Reshaping a minibinder for a Bacteroidota NIPSNAP protein

The starting design was a 93-residue minibinder that laid its second and third helices across the strands of a NIPSNAP protein from Bacteroidota. All structures and binding effects described here were computed, not measured.

Target sequence: MKNIKKGIIEIRTYHLKENSGKLFHKIINEKSIPMHKRWNICVLAYGNSITDQDSYFLVRHYQNIEEKKISQDSFYGSDEWKLGPRESIISFIENSIDIVIPFNKEIKTILINLNIK

Starting design: DEAEEFEEVLRLLEEKFKRKVESGKMSPEQARRRFSSFRGAWYNLEFLFGYAQESGVRVLDVEQVRRLMSIVYEALLRKALSDDDDDDDDFDA

Predicted structure:
Amino acid sequence: MKNIKKGIIEIRTYHLKENSGKLFHKIINEKSIPMHKRWNICVLAYGNSITDQDSYFLVRHYQNIEEKKISQDSFYGSDEWKLGPRESIISFIENSIDIVIPFNKEIKTILINLNIK
Amino acid sequence: DEAEEFEEVLRLLEEKFKRKVESGKMSPEQARRRFSSFRGAWYNLEFLFGYAQESGVRVLDVEQVRRLMSIVYEALLRKALSDDDDDDDDFDA
Repeated sequence: MKNIKKGIIEIRTYHLKENSGKLFHKIINEKSIPMHKRWNICVLAYGNSITDQDSYFLVRHYQNIEEKKISQDSFYGSDEWKLGPRESIISFIENSIDIVIPFNKEIKTILINLNIK
Repeated sequence: DEAEEFEEVLRLLEEKFKRKVESGKMSPEQARRRFSSFRGAWYNLEFLFGYAQESGVRVLDVEQVRRLMSIVYEALLRKALSDDDDDDDDFDA
């Protein structure tokens, strides 16, 4: 992660069931993020929106669009996901949207600061 | 300004989904859900800007943050105005 100089950033946003933001974050932090680390997926930032606790974001880095597709197909298609945290996580999600932007060092620095500690 | 761009994007998106419902390409419920998703995404992207301003770490000046948000809004606009995306399991996190 610290040597990443280019690629793409996926910014995925979620709208959650009313009043579920804190519990959702707990589950993401305890189940999803550790699994991302085991799978060597670079998560740059994640958390609840400061303006709406039931809005949530997840920011990941990939080398390119093809790697993003392969990585996510493997991760979310895995038995570890399907038989593990999937049901508990998706049960809170009412909507999600993802966008992709180019990655540069400037954007990396901002996103790292958003997920301080 | 950003508020005016946000309202313009929402208006364009609403018109797009209205036409899709009228043509039978999208149900009213699908249109409502997708509009809600894009509106929510816009608020979350505003959160990124606000968080950078409040972090106490001044890694970018105002112009650098504005440039980032311009890139992010353009990507969201492109996503909103495209006819389709092919993510069928986009509820995974």

Helix 2 covered target Thr13, Phe57 and Ile97, while helix 3 ran along target Ile99 and Ile101 to the target's C-terminal helix. Binder Arg67 and Lys79 formed salt bridges with target Glu106 and Asp98, respectively, and the binder's tail reached target Tyr14 and Tyr76. Each design made its swaps in the running best binder, initially this one.

The first design swapped tyrosine 43 to phenylalanine and lysine 79 to tyrosine, and predicted binding appeared greatly diminished. No reliable pose emerged. Position 43 had made no stable contact, so suspicion fell on position 79, where tyrosine could not replace the salt bridge to target Asp98.

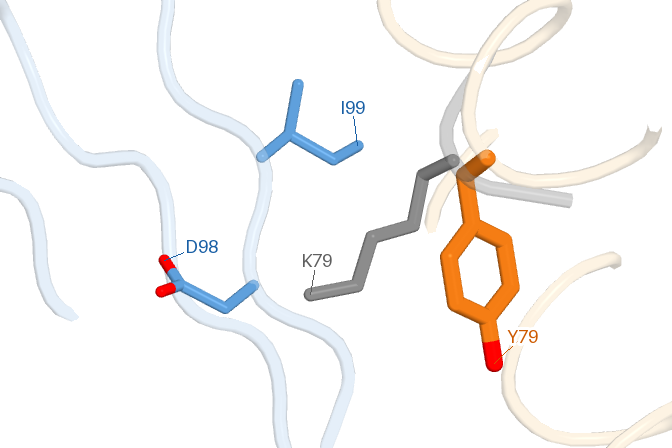
Binder lysine 79 to tyrosine beside target Asp98 and Ile99, with the old side chain gray, the new one orange and target residues blue. These views use one predicted model apiece and draw its polar contacts as dashes; the text goes by what most predictions agree on, which may be fewer bonds.

Carrying glycine 40 to asparagine and leucine 48 to methionine, the binder was predicted to bind better and became the running best. In helix 2, Asn40 now met target His15. Leu48 had only grazed the surface, whereas the longer, flexible methionine settled against target Ile11, Phe57 and Leu114. Either swap could have helped.

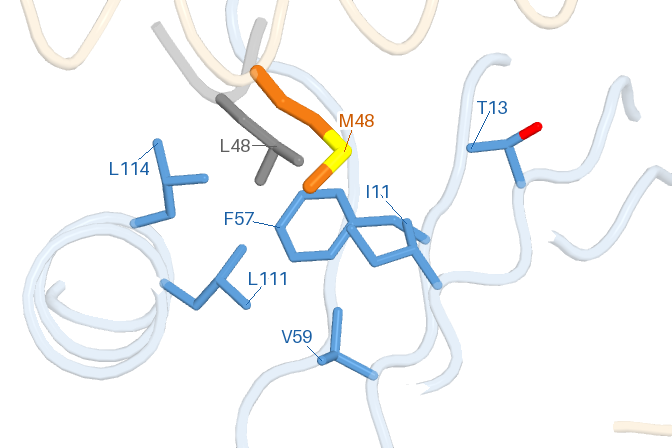
Binder leucine 48 to methionine among target Ile11, Phe57 and Leu114.

With alanine 41 to methionine, phenylalanine 47 to aspartate and tyrosine 51 to glutamine, the design was greatly improved in predicted binding and was kept. Ala41 had touched only target Ile97; methionine also reached target Thr13, Asp98 and Ile99. Binder Asp47 hydrogen-bonded to the backbone of target Ile50, a residue that binder Gln51 still touched. Fuller packing and a polar partner for that loop plausibly both contributed.

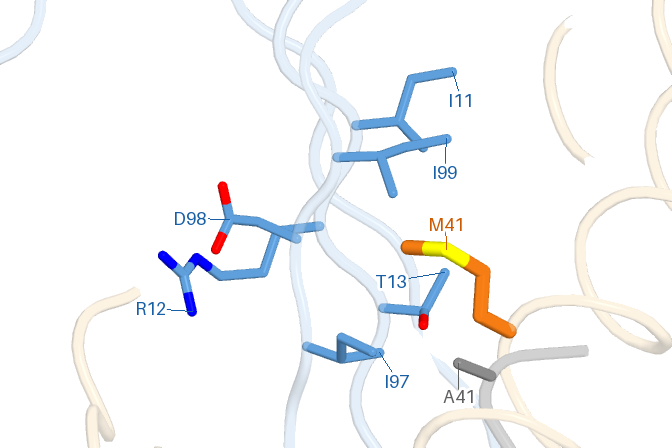
Binder alanine 41 to methionine with target Thr13, Ile97, Asp98 and Ile99.

Given serine 36 to glycine, serine 37 to alanine and aspartate 90 to glutamate, computed binding stayed about level, and the running best stood. Binder Ala37 lay against target Asn95 and Ile97 just as serine had, suggesting that the hydroxyl was dispensable. The other two positions scarcely met the target.

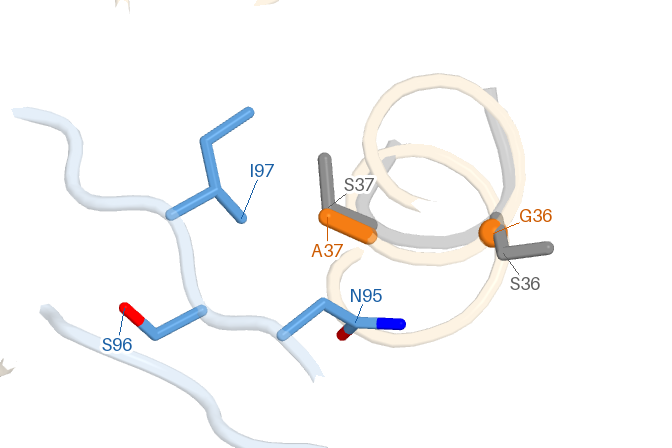
Binder serine 37 to alanine and serine 36 to glycine near target Asn95 and Ile97.

In the presence of arginine 34 to glutamate, phenylalanine 38 to leucine and asparagine 44 to aspartate, modelled binding appeared much weaker, with no dependable placement. Binder Arg34 and Phe38 had covered target Ile97, and binder Asn44 had hydrogen-bonded to target Ser49 and the backbone of target Tyr56. Burying a charge at position 44 may have been costly.

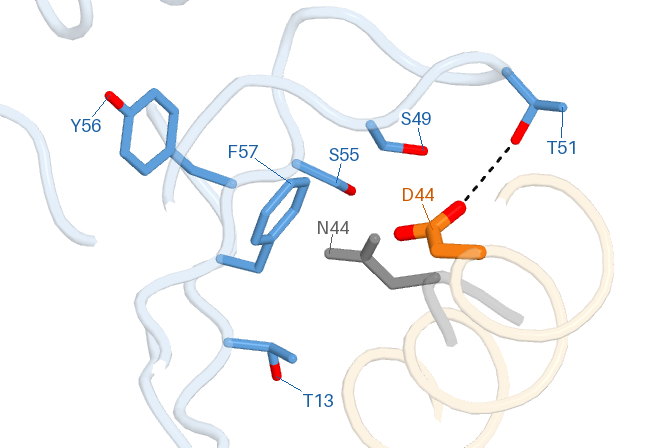
Binder asparagine 44 to aspartate with target Thr13, Ser49 and Tyr56.

Carrying methionine 41 to lysine, asparagine 44 to glutamate and arginine 78 to isoleucine, the binder was predicted to bind far worse. Its pose was again uncertain. Binder Arg78 had only brushed target Val100, so the likelier trouble was placing charges where neutral side chains had rested on target Thr13.

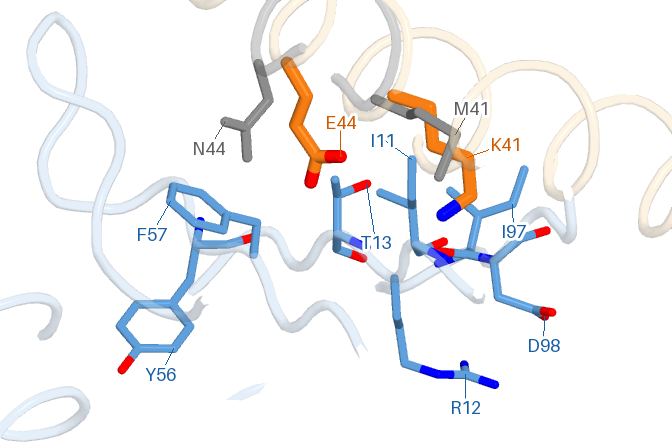
Binder methionine 41 to lysine and asparagine 44 to glutamate, laid onto the earlier pose, near target Thr13, Phe57 and Ile97.

With leucine 68 to methionine, leucine 76 to isoleucine, arginine 78 to tyrosine and aspartate 88 to histidine, the design was severely impaired in predicted binding. The contacts did not explain this: binder Met68 still met target Ile107 and Ile110, binder Ile76 still met target Ile99, and the other two positions had been peripheral.

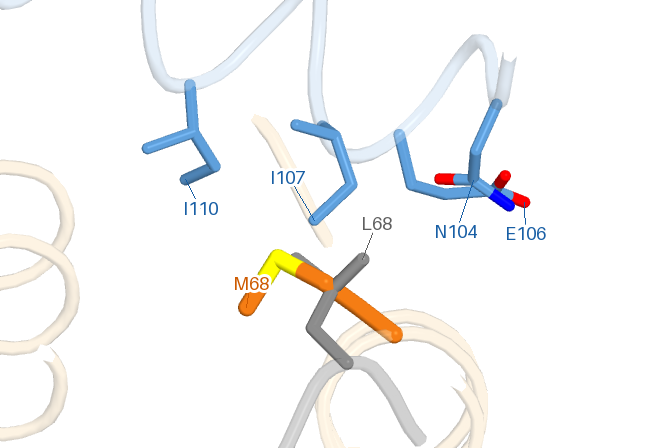
Binder leucine 68 to methionine beside target Glu106, Ile107 and Ile110.

Given asparagine 44 to valine, valine 65 to leucine, aspartate 90 to glutamate and aspartate 92 to tyrosine, computed binding rose, and all four swaps were carried forward. Binder Val44 gave up hydrogen bonds but offered a nonpolar surface to target Thr13 and Phe57. In the tail, Glu90 paired with target Arg86, while Tyr92 added packing against target Gln72 and hydrogen bonds from its own backbone to target Arg60 and Tyr76. Binder Leu65 made no lasting contact, and no single swap could be credited.

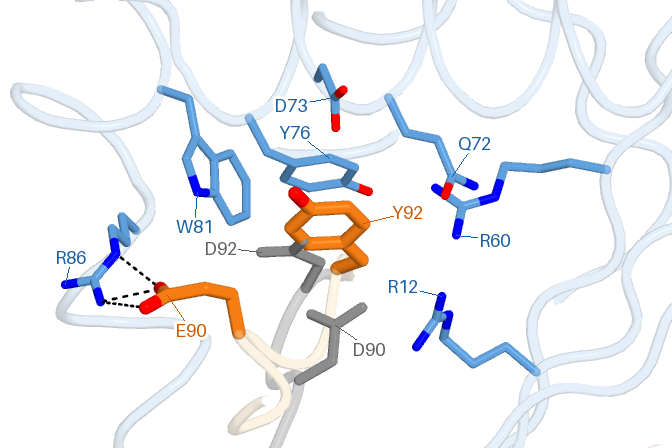
Binder aspartate 92 to tyrosine and aspartate 90 to glutamate with target Arg60, Gln72, Tyr76 and Arg86.

In the presence of leucine 60 to isoleucine, alanine 75 to phenylalanine, glutamate 90 to glutamine and tyrosine 92 to phenylalanine, predicted binding appeared diminished. Binder Gln90 lost the salt bridge to target Arg86, and binder Phe92 lost its backbone bonds to target Arg60 and Tyr76. The bulky Phe75 met target Ile101 and Pro102 instead of Ile99, perhaps nudging helix 3, whose salt bridge to target Glu106 also disappeared.

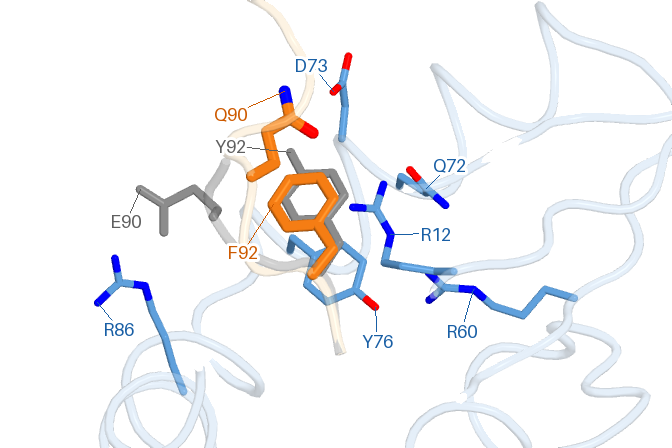
Binder tyrosine 92 to phenylalanine and glutamate 90 to glutamine with target Arg60, Tyr76 and Arg86.

Carrying alanine 52 to leucine and phenylalanine 91 to isoleucine, the binder was expected to bind much like the running best, which stayed. Binder Leu52 gained target Leu114, while the smaller Ile91 kept target Ile90 and Ile93 but let go of target Asn95. Both sites seemed to accept another hydrophobic shape.

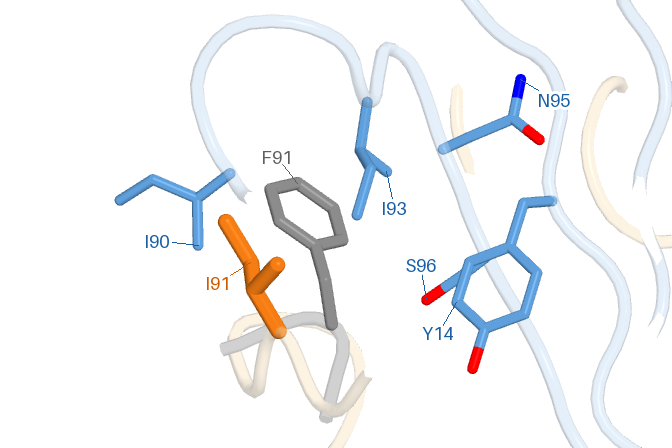
Binder phenylalanine 91 to isoleucine near target Ile90, Ile93 and Asn95.

With arginine 33 to isoleucine, leucine 76 to alanine and lysine 79 to methionine, the design was strongly impaired in modelled binding. Binder Met79 preserved lysine's packing but lost both the salt bridge and the backbone hydrogen bond to target Asp98. Binder Ala76 hardly reached target Ile99. Either loss probably mattered more than the glancing contact at position 33.

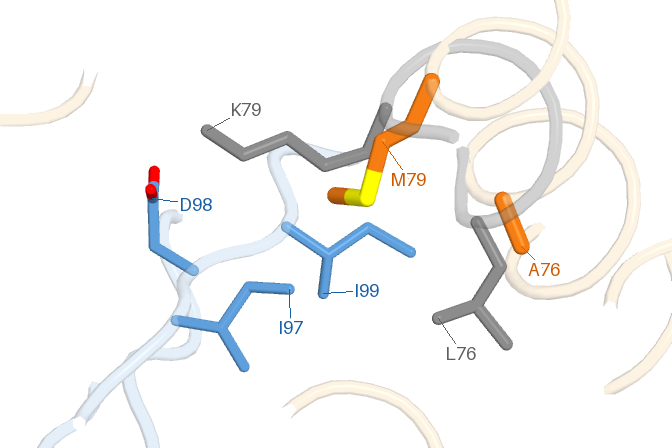
Binder lysine 79 to methionine and leucine 76 to alanine along target Ile97, Asp98 and Ile99.

Given aspartate 47 to methionine, leucine 76 to lysine, lysine 79 to serine and glutamate 90 to phenylalanine, predicted binding dropped steeply, and the binder could not be placed reliably. The swaps removed polar partners for target Thr51, Asp98 and Arg86 and put a charge where leucine had covered target Ile99, leaving several possible causes.

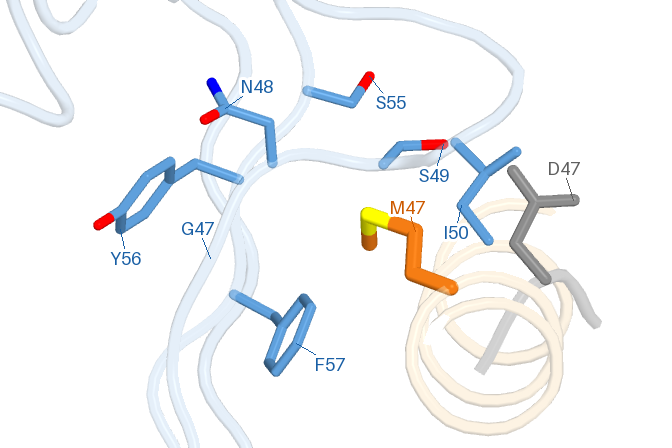
Binder aspartate 47 to methionine near target Ser49, Ile50 and Phe57.

In the presence of phenylalanine 38 to isoleucine, asparagine 40 to glutamate, glutamine 64 to tyrosine and arginine 67 to glutamine, computed binding appeared sharply diminished. Binder Ile38 largely withdrew from target Ile97, and positions 64 and 67 both released target Glu106. Binder Glu40 kept a hydrogen bond to target Ser55 but sat near target Asp52, which probably repelled it.

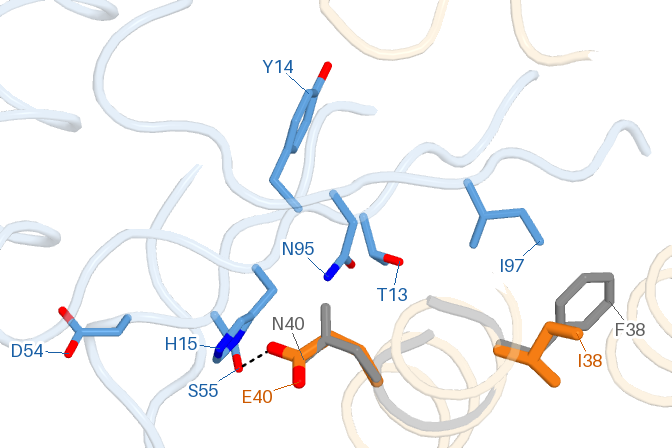
Binder asparagine 40 to glutamate and phenylalanine 38 to isoleucine with target His15, Ser55 and Ile97.

Carrying aspartate 89 to glycine, glutamate 90 to aspartate and tyrosine 92 to histidine, the binder was predicted to bind like the running best and was not adopted. In the tail, Asp90 still paired with target Arg86, and His92 retained tyrosine's backbone bonds. New hydrogen bonds to target Trp81 and Gln72 may have offset losing the salt bridge from position 89 to target Arg12.

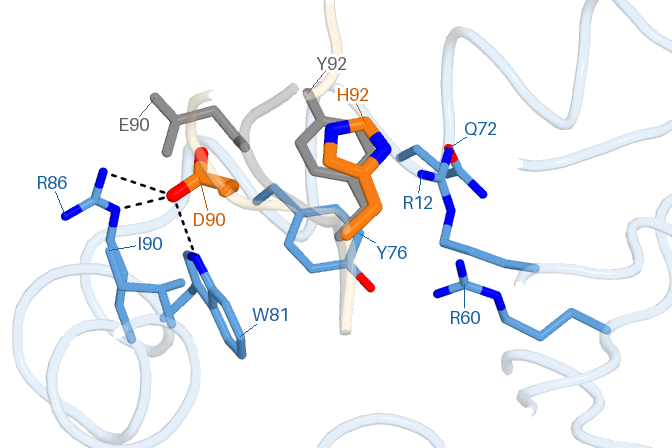
Binder tyrosine 92 to histidine and glutamate 90 to aspartate with target Gln72, Tyr76, Trp81 and Arg86.

With alanine 52 to leucine, leucine 68 to lysine and glutamate 90 to tyrosine, the design was essentially unchanged in predicted binding and was set aside. Binder Leu52 stayed on target Ile110, and binder Lys68 kept leucine's packing, presumably through its aliphatic stem. Binder Tyr90 exchanged the salt bridge for contacts with target Ile93 and Ser96, suggesting that this bridge was replaceable.

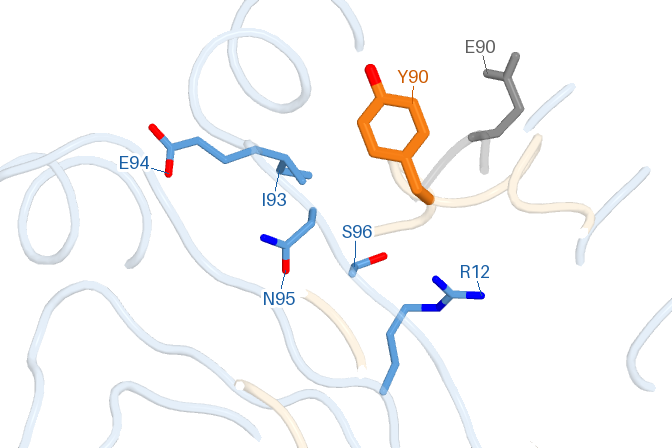
Binder glutamate 90 to tyrosine, with the old binder laid onto the new pose, near target Ile93 and Ser96.

Given serine 36 to glycine, serine 55 to alanine and isoleucine 71 to leucine, modelled binding rose, making this the running best. Binder Leu71 held target Ile101 and Pro102 and also reached target Asn104. That was the most direct explanation, although the other swaps, with little or no target contact, could have acted by adjusting helix 2.

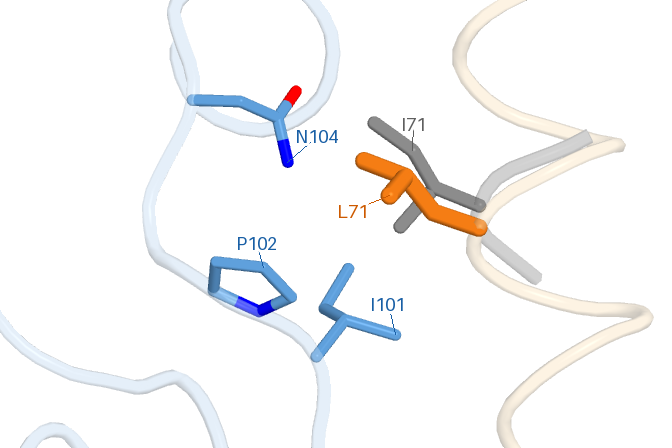
Binder isoleucine 71 to leucine beside target Ile101, Pro102 and Asn104.

In the presence of arginine 33 to glutamine, leucine 71 to phenylalanine and leucine 76 to asparagine, predicted binding appeared greatly diminished. Binder Phe71 kept leucine's partners, but binder Gln33 left target Asn95 and the polar Asn76 only skimmed target Ile99. Poorer cover of that isoleucine was a plausible cause.

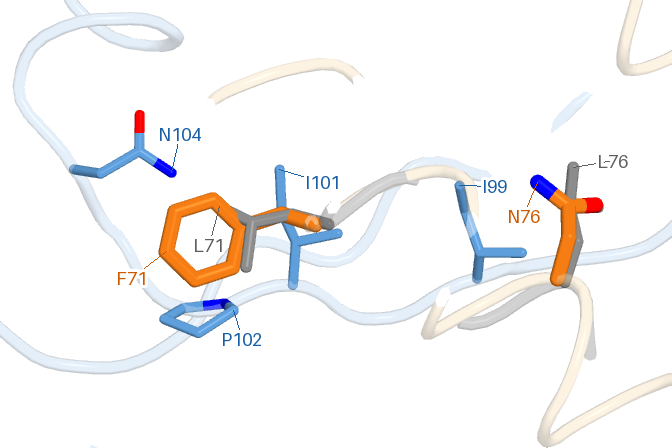
Binder leucine 71 to phenylalanine and leucine 76 to asparagine with target Ile99, Ile101 and Pro102.

The best design overall was the one that added Gly36, Ala55 and Leu71 to the previously retained Asn40, Met41, Val44, Asp47, Met48, Gln51, Leu65, Glu90 and Tyr92. It was predicted to bind far better than the start, with a confidently modelled interface.

Final design: DEAEEFEEVLRLLEEKFKRKVESGKMSPEQARRRFGSFRNMWYVLEDMFGQAQEAGVRVLDVEQLRRLMSLVYEALLRKALSDDDDDDDEFYA

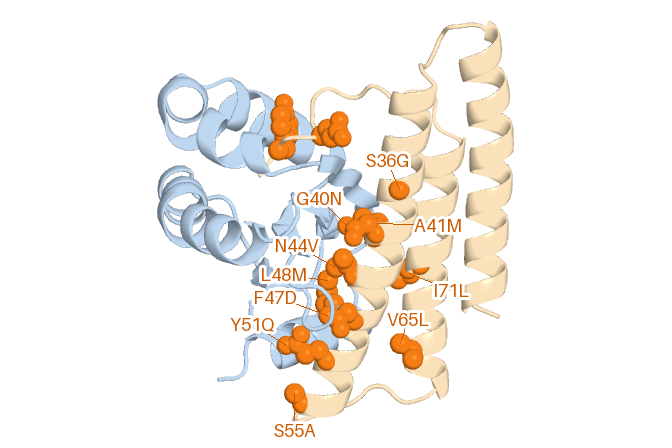
The whole final complex, with the target pale blue, the binder pale orange and side chains that differ from the start as orange spheres.

For this target, the predictions favor an uncharged, hydrophobic center on helix 2, with Met41, Val44 and Met48 over target Thr13, Phe57 and Ile97. At its edges they favor polar groups, with binder Asn40 near target His15 and Ser55 and binder Asp47 at the target's Ile50 loop. On helix 3 they favor Leu71 against target Ile101, Leu76 against target Ile99, and positive charges at 67 and 79 facing target Glu106 and Asp98. The tail was more forgiving, accepting tyrosine or histidine at 92 and several side chains at 90. Because swaps always came in groups, these preferences remain inferences, but the predictions argue against charges at binder positions 41 and 44, an acid at 40, and replacing Leu76 or Lys79.